# Mutational series of a minibinder against a CheW-like protein

The target is a CheW-like domain-containing protein from Bacillota.

Target sequence: MSVQLVVFALDEKEYGVDVSAVNGILRSKKFSIQPIPGAPKILEGIINLRGQVNYIFNLRTKFGLAKKELSDESKFIMLNAHESTTGCIVDEVTDIVKLEESDMQPSPAFVCGDKTNYIKGIGKIGERMVVILNPEVMLSIEEYETIGNPAGG

Starting binder sequence: GYGIATYEDANVKIIAEYIKETNTVDIVFERIVDGVIQTFTATVDLDKSPLEPNAILVVKRPEFSILLDVEVDENGEISLEIMKQIDNQ

This is the structural model for those sequences.
Amino acid sequence: MSVQLVVFALDEKEYGVDVSAVNGILRSKKFSIQPIPGAPKILEGIINLRGQVNYIFNLRTKFGLAKKELSDESKFIMLNAHESTTGCIVDEVTDIVKLEESDMQPSPAFVCGDKTNYIKGIGKIGERMVVILNPEVMLSIEEYETIGNPAGG
Amino acid sequence: GYGIATYEDANVKIIAEYIKETNTVDIVFERIVDGVIQTFTATVDLDKSPLEPNAILVVKRPEFSILLDVEVDENGEISLEIMKQIDNQ
């Protein structure tokens, strides 16, 4: 069984997401992200795309990486894994690749905790390694679903 | 180039052409397998894309996949580039 990945970079490390989960890729410089007051830190904000609200997540924040300002090479990878349209900021889109099962290994058990459930496995592209992400949960904010309950009454 | 983009290496040749009358991009993908030329086609309807036409599109077909860069300039002119490709063989 083979898989096709859109490959992208964060801090010179490569990550991949199944092409079937990708609606498309936007140049970040063409859009202004509007922040949402009070939103979780991993949610950078929203953009308007063809009259529809699209949520833009910051993968650096989710992965615990240092912040980085957007550059001309920065992209939004727009996904179809949620009922709402969502996307994420990446440093650069570097490739589209096809991997066979023999090129992939499952995540090590120590990576499969609650905080890293978004990793499907590791792919090998020649001498390069790619962290394969699970598009169903890679932009999840479930750890932020509990919002402080203001005193109702 | 602008309304036409090409890619060619030893095993693959791709032509993507913008068709103004239908606002579509017509793609012809050729590959060589065991000395035999195989030809496949695809059409991308820019009016029905969920994204703006000014985007990098993932064109996925059983036989090939490409990243197709579609840019629209200030005058509304379409520019195409085939950024990446894979032969799904």

Every structure and binding outcome here comes from computation rather than experiment.

1. L67I changes a leucine in binder strand 6 that rests against target I96. The variant's engagement with the target is predicted to fade sharply, and the starting design remains the current lead. No reliable bound arrangement emerges. Isoleucine is similarly hydrophobic but branches closer to the backbone, which suggests that side-chain shape matters here.

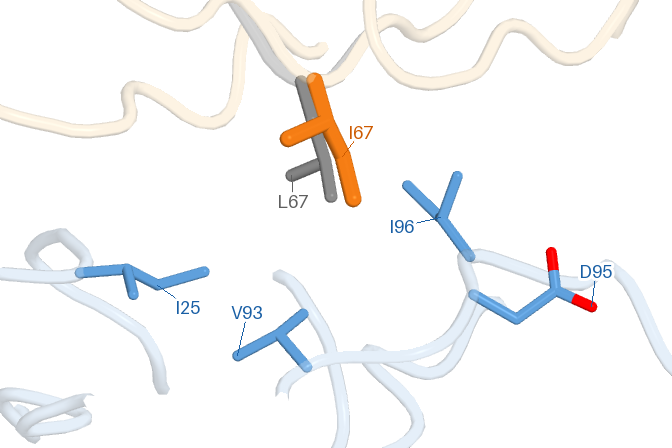
Binder L67I near target I25, V93, D95 and I96, with the old side chain in gray, the new one in orange and target residues in blue. The close-ups each come from a single predicted structure, whose polar contacts are dashed; the text counts only contacts that most of the models share.

2. A55I enlarges an alanine in binder strand 5 that only grazes target I25 and L26. Predicted binding is greatly diminished, and the mutation is dropped. The mutant cannot be placed on the target with confidence. A rigid side chain that branches next to the backbone may fit poorly so close to the target's strand.

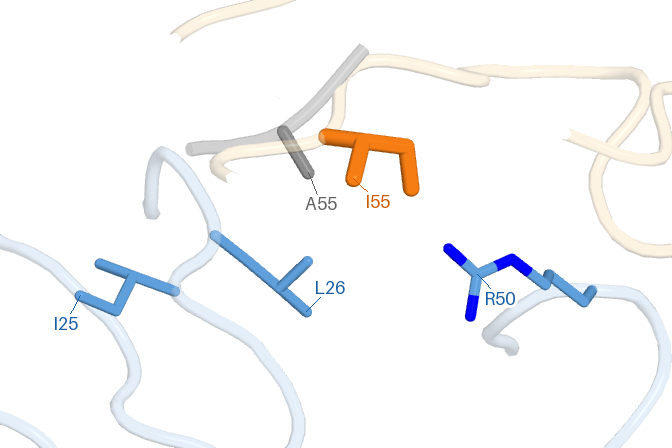
Binder A55I with target I25, L26 and R50.

3. D69Y replaces an aspartate in binder strand 6 that forms a salt bridge with target R27. With this mutation, the binder is expected to bind far less strongly, so the current lead stands. The modelled complex is uncertain. Tyrosine is bulky and uncharged, making loss of the charge pair a plausible cause.

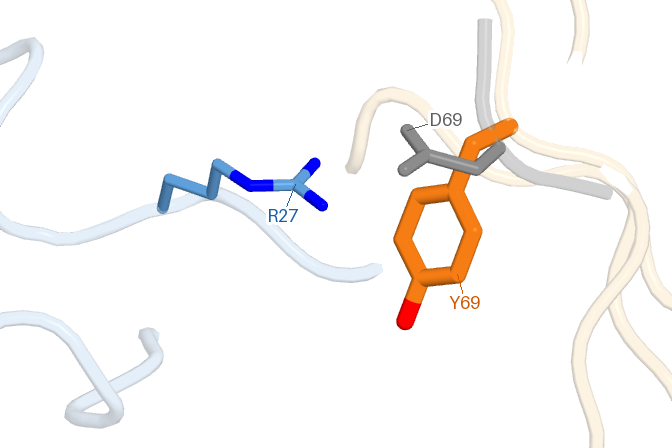
Binder D69Y, overlaid on the earlier design's pose, with target R27.

4. A55M and V58R both alter binder strand 5, where A55 brushes target I25 and L26 and V58 sits against target V19 and V22. The variant's modelled engagement falls steeply, and neither mutation is kept. No dependable binding mode is found, and this mutant alone cannot divide the loss between the two changes.

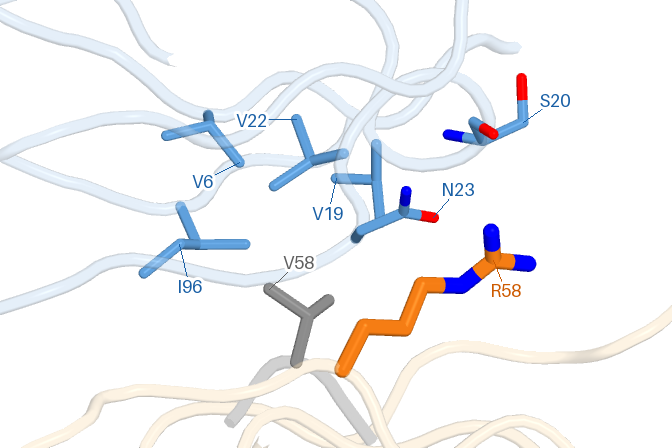
Binder V58R from the double mutant, with target V6, V19, S20, V22, N23 and I96.

5. V58R now appears alone, replacing the binder valine that meets target V19 and V22. Computed binding is greatly diminished, and valine stays. The complex again has no trustworthy arrangement, so V58R is sufficient for a loss like that of mutant 4. A long, charged side chain probably suits this hydrophobic patch poorly.

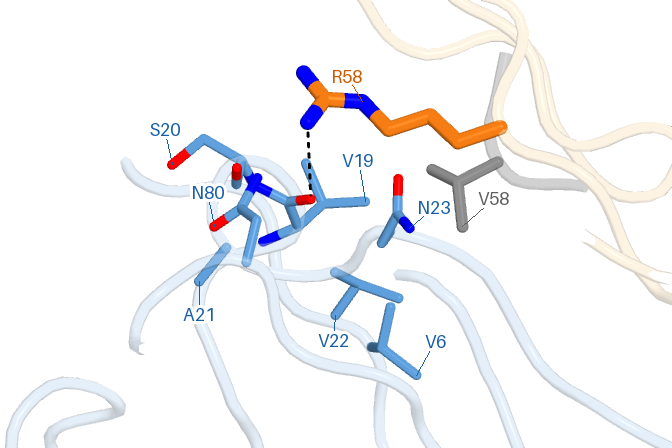
Binder V58R with nearby target residues, including V6, V19, V22 and N23.

6. K60R exchanges one basic residue for another in binder strand 5, where the lysine lies against target V19. So mutated, the binder is predicted to bind about as strongly, and the current lead is unchanged. Arginine keeps the contact with target V19 and also reaches S20. Either long side chain appears adequate here.

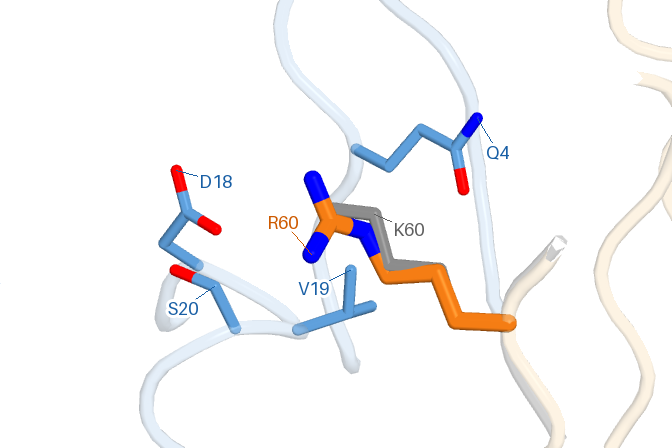
Binder K60R with target Q4, D18, V19 and S20.

7. L51Y and I86V change two separate patches. Binder loop residue L51 nestles among target G24, L26, L49 and M78, with a backbone hydrogen bond to target R50, while binder I86 in strand 7 meets target Q4, I96 and V97. Predicted engagement weakens greatly, and both mutations are discarded. The tyrosine keeps the leucine's contacts and adds target N23, and the valine trades target Q4 for K98. Binder E52 loses target L49, and binder V58 shifts from target V22 to I25. The altered sizes may disturb how the binder sits, but neither mutation is isolated.

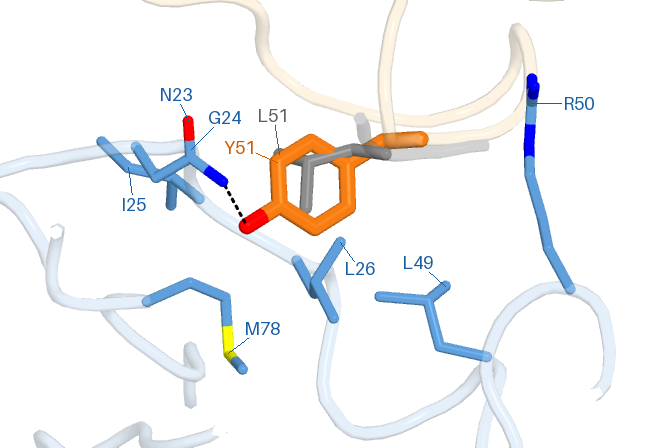
Binder L51Y with nearby target residues, including N23, G24, L26, L49, R50 and M78.

8. L67F puts an aromatic ring in place of the binder leucine that touches target I96. Modelled binding is diminished, and leucine is retained. Phenylalanine reaches target V6 and I25 as well as I96, and binder Q89 gains a backbone hydrogen bond to target K98. However, binder V58 and K60 both lose target V19, suggesting that the ring gains its contacts at the neighbouring strand's expense.

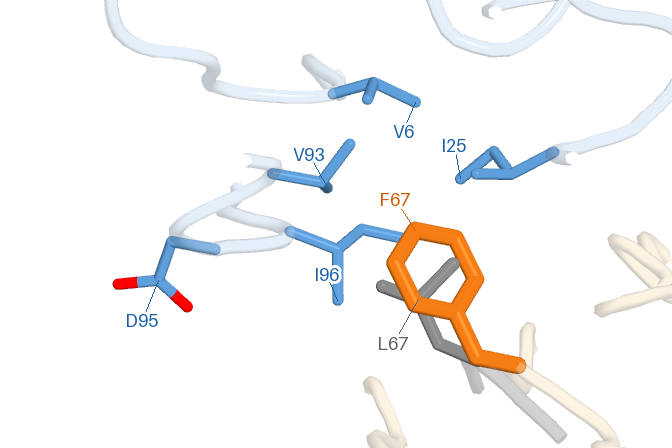
Binder L67F with target V6, I25, V93, D95 and I96.

9. E52G removes the side chain of a binder loop glutamate that leans on target L49. The mutated binder is expected to bind more strongly and becomes the current lead. Glycine only skims target R50, so new contacts do not explain the gain. Its backbone freedom may let the loop settle more comfortably.

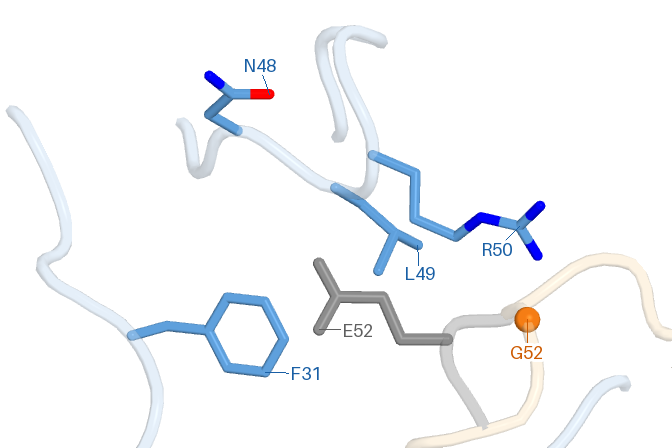
Binder E52G with target F31, N48, L49 and R50.

10. G52L adds a hydrophobic side chain to that binder glycine, which has only marginal contact with target R50. The variant's engagement is predicted to fade, so glycine stays. The leucine makes a backbone hydrogen bond to target R50. Since both glutamate and leucine fare worse than glycine, flexibility is a likelier explanation than removal of charge alone.

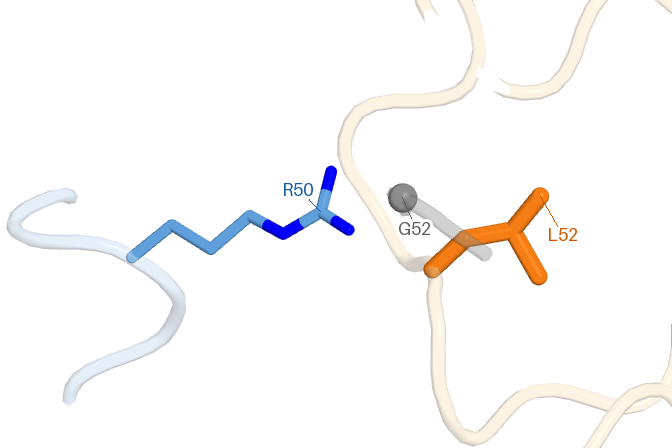
Binder G52L with target R50.

11. A55Q places a longer, polar side chain at the binder alanine bordering target I25 and L26. Computed binding is essentially preserved, and the current lead keeps alanine. Glutamine makes only glancing contact along target N23 to R27. Unlike isoleucine, it is unbranched near the backbone and may simply bend out of the way.

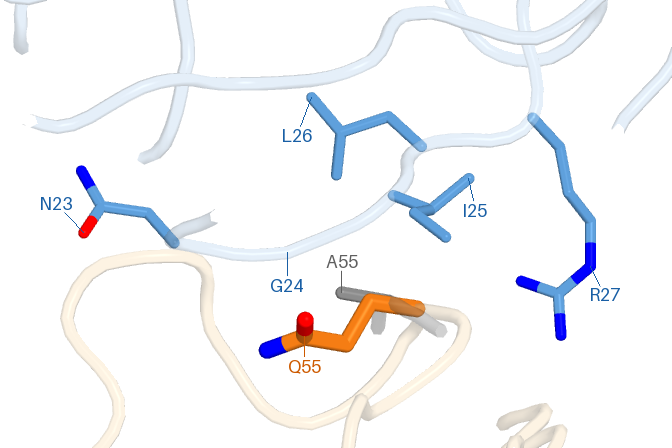
Binder A55Q with target N23, G24, I25, L26 and R27.

12. L67F and E81D change the binder leucine against target I96 and a strand 7 glutamate with no consistent target contact. With both mutations, the binder is predicted to bind less strongly, and neither is carried forward. The aspartate likewise finds no stable partner. The ring again adds target V6 and I25, while binder V58 loses target V22 and binder K60 loses target V19. The resemblance to mutant 8 suggests that L67F could account for the decline.

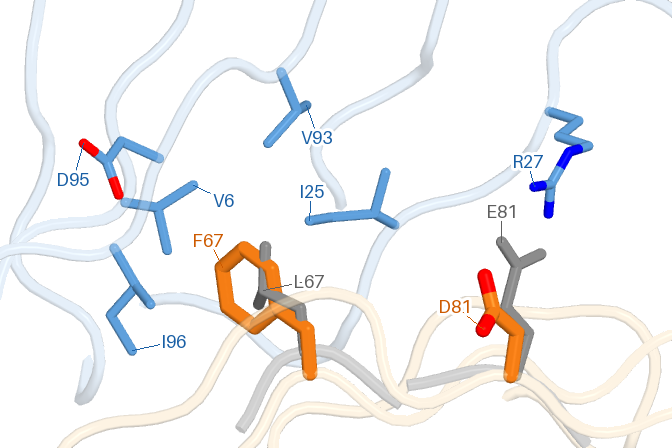
Binder L67F and E81D with target V6, I25, R27, V93, D95 and I96.

13. N54D introduces a negative charge at a binder loop asparagine in faint contact with target L26 and K30. The variant's modelled engagement intensifies, and it becomes the current lead, carrying E52G and N54D. Aspartate forms salt bridges with target R27 and K30 and also rests against K30. That target lysine gains a contact with binder E71 and a hydrogen bond to the backbone of binder V72. Because size hardly changes, charge complementarity is the likely reason.

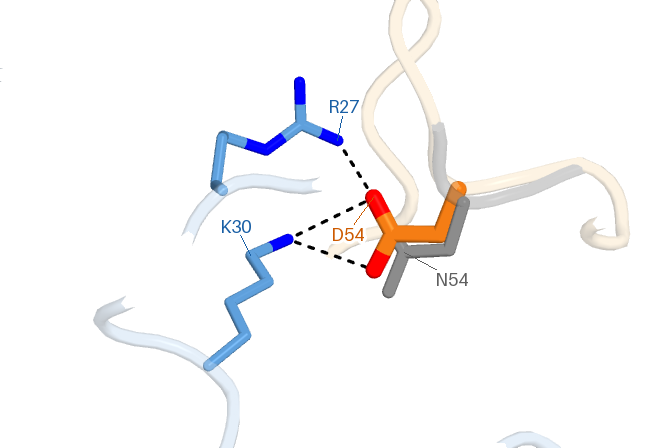
Binder N54D with target R27 and K30.

14. A10P substitutes proline in a binder loop that has no lasting contact with the target. Predicted binding is about the same, and the mutation is not adopted. Proline also stays clear of the target, so any stiffening of this loop seems to matter little to the interface.

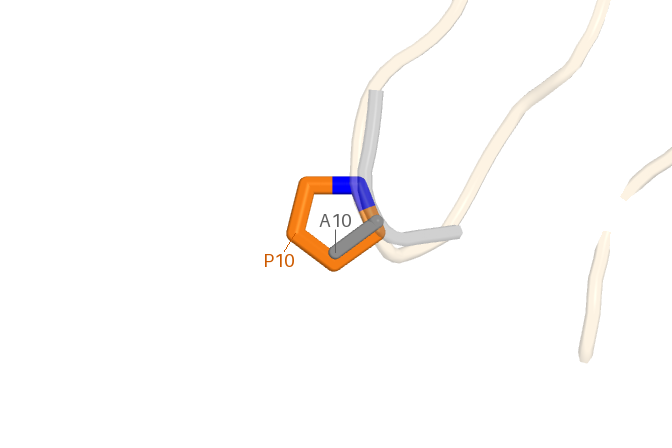
Binder A10P, with no target residue near enough to draw.

15. D54E lengthens the binder aspartate that pairs with target R27 and K30 by one methylene group. This binder is expected to bind less strongly, and aspartate is kept. Glutamate retains only the salt bridge to target K30. Binder E71 switches from packing against target R27 to a salt bridge with it, binder V70 loses its backbone hydrogen bond to that arginine, and binder L51 loses target N23. The shorter acid apparently places its charge better between the two basic residues.

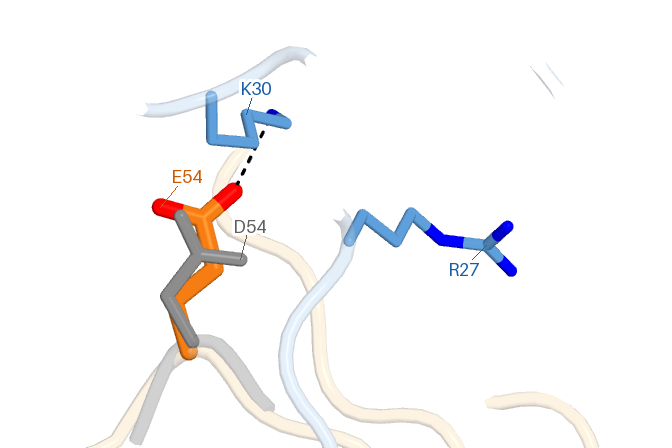
Binder D54E with target R27 and K30.

16. L67F and K84M alter adjacent binder strands, where L67 touches target I96 and K84 lies across target D95 and I96. Computed engagement drops sharply, and the current lead stands. Phenylalanine meets target V6, V19, I25 and I96, while methionine keeps only I96. Binder L51, V58 and E71 lose their packing with target L49, V22 and K30, respectively. The two substitutions may crowd each other, but K84M is not isolated and the background differs from the earlier L67F mutants.

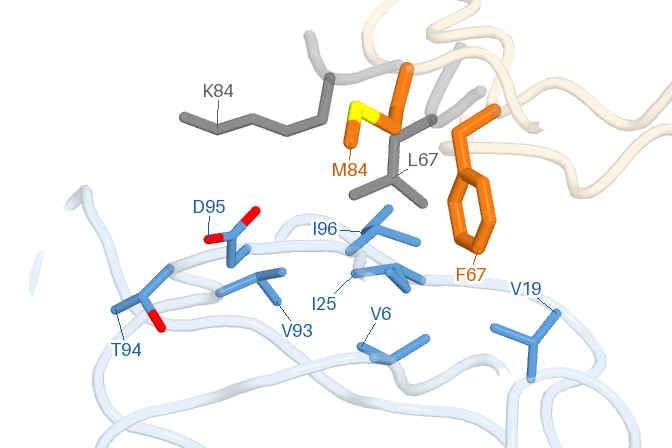
Binder L67F and K84M with nearby target residues, including V6, V19, I25, D95 and I96.

17. S49L and K84S change a binder loop serine that grazes target R50 and the strand 7 lysine against target D95 and I96. Predicted binding is enhanced, and both mutations join the current lead. The leucine still only grazes target R50, whereas the new serine keeps target D95 and hydrogen-bonds to the backbone of target I96. Binder L67 gains target D95. Binder V58 and E71 lose packing with target V22 and K30, respectively, and binder N88 loses its backbone hydrogen bond to target K98. A small polar residue may allow a closer approach, though neither mutation can be credited separately.

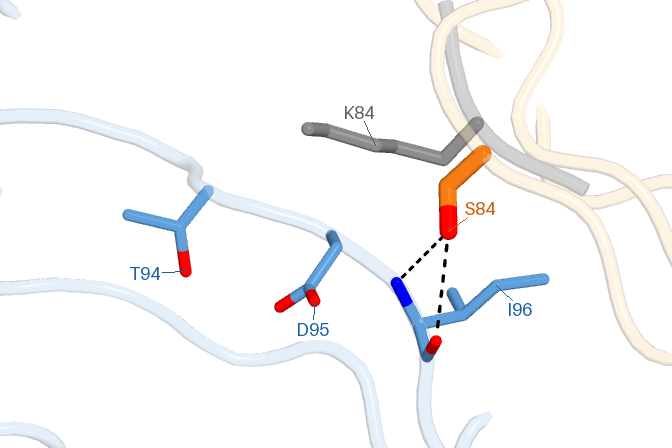
Binder K84S with target T94, D95 and I96.

18. I86L moves the branch point of the binder strand 7 side chain that contacts target Q4, I96, V97 and K98. The mutant is predicted to bind about as strongly, so isoleucine remains. Leucine touches the same target residues, suggesting that this site is less sensitive to shape than binder position 67.

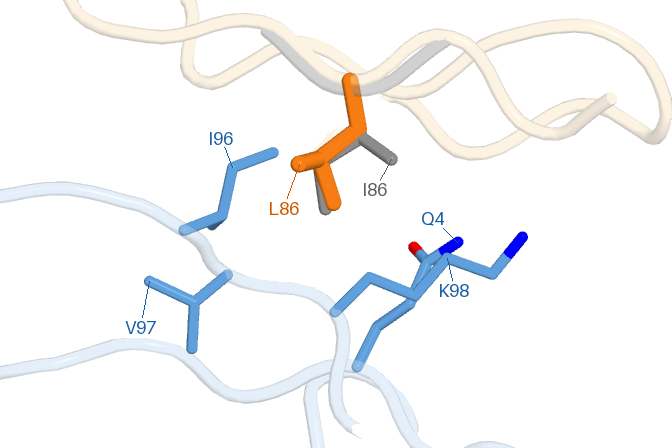
Binder I86L with target Q4, I96, V97 and K98.

The best design overall is mutant 17, which carries S49L, E52G, N54D and K84S. Its predicted binding is far better than that of the start, and its interface is modelled with confidence.

Final binder sequence: GYGIATYEDANVKIIAEYIKETNTVDIVFERIVDGVIQTFTATVDLDKLPLGPDAILVVKRPEFSILLDVEVDENGEISLEIMSQIDNQ

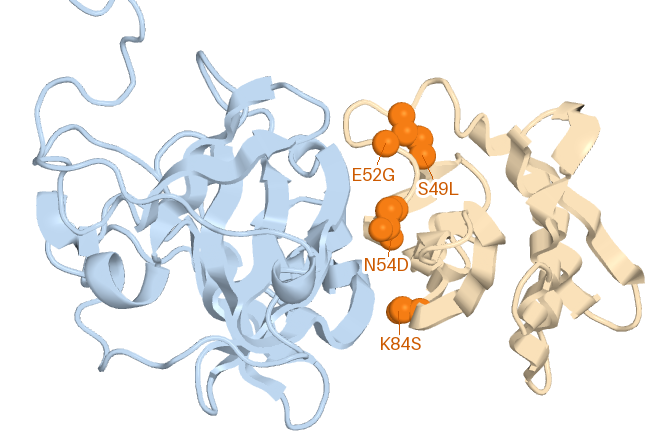
The whole final complex, with the target in pale blue, the binder in pale orange and the side chains that differ from the start as orange spheres.

Against this target, the predictions favor a binder that pairs its backbone with target I25, as binder I56 does, and surrounds that pairing with medium-sized aliphatic side chains. Binder L51 covers the patch around target L26, L49 and M78, binder V58 meets target V19, and binder L67 and I86 meet target I96. Leucine is the best residue tried at binder position 67, while position 86 accepts isoleucine or leucine.

The predictions also favor acidic residues facing target R27 and K30, supplied by binder D54, D69 and E71, with aspartate preferred over asparagine or glutamate at 54. Glycine is favored at binder position 52. Binder S65 and N88 hydrogen-bond to target Q4, and binder S84 to the backbone of target I96, although K84S is evaluated only together with S49L.

On the binder, the predictions disfavor isoleucine at 55, arginine at 58, isoleucine or phenylalanine at 67, and tyrosine at 69. A larger side chain that reaches more of the target can still lower predicted binding, probably when neighbouring residues lose their own contacts.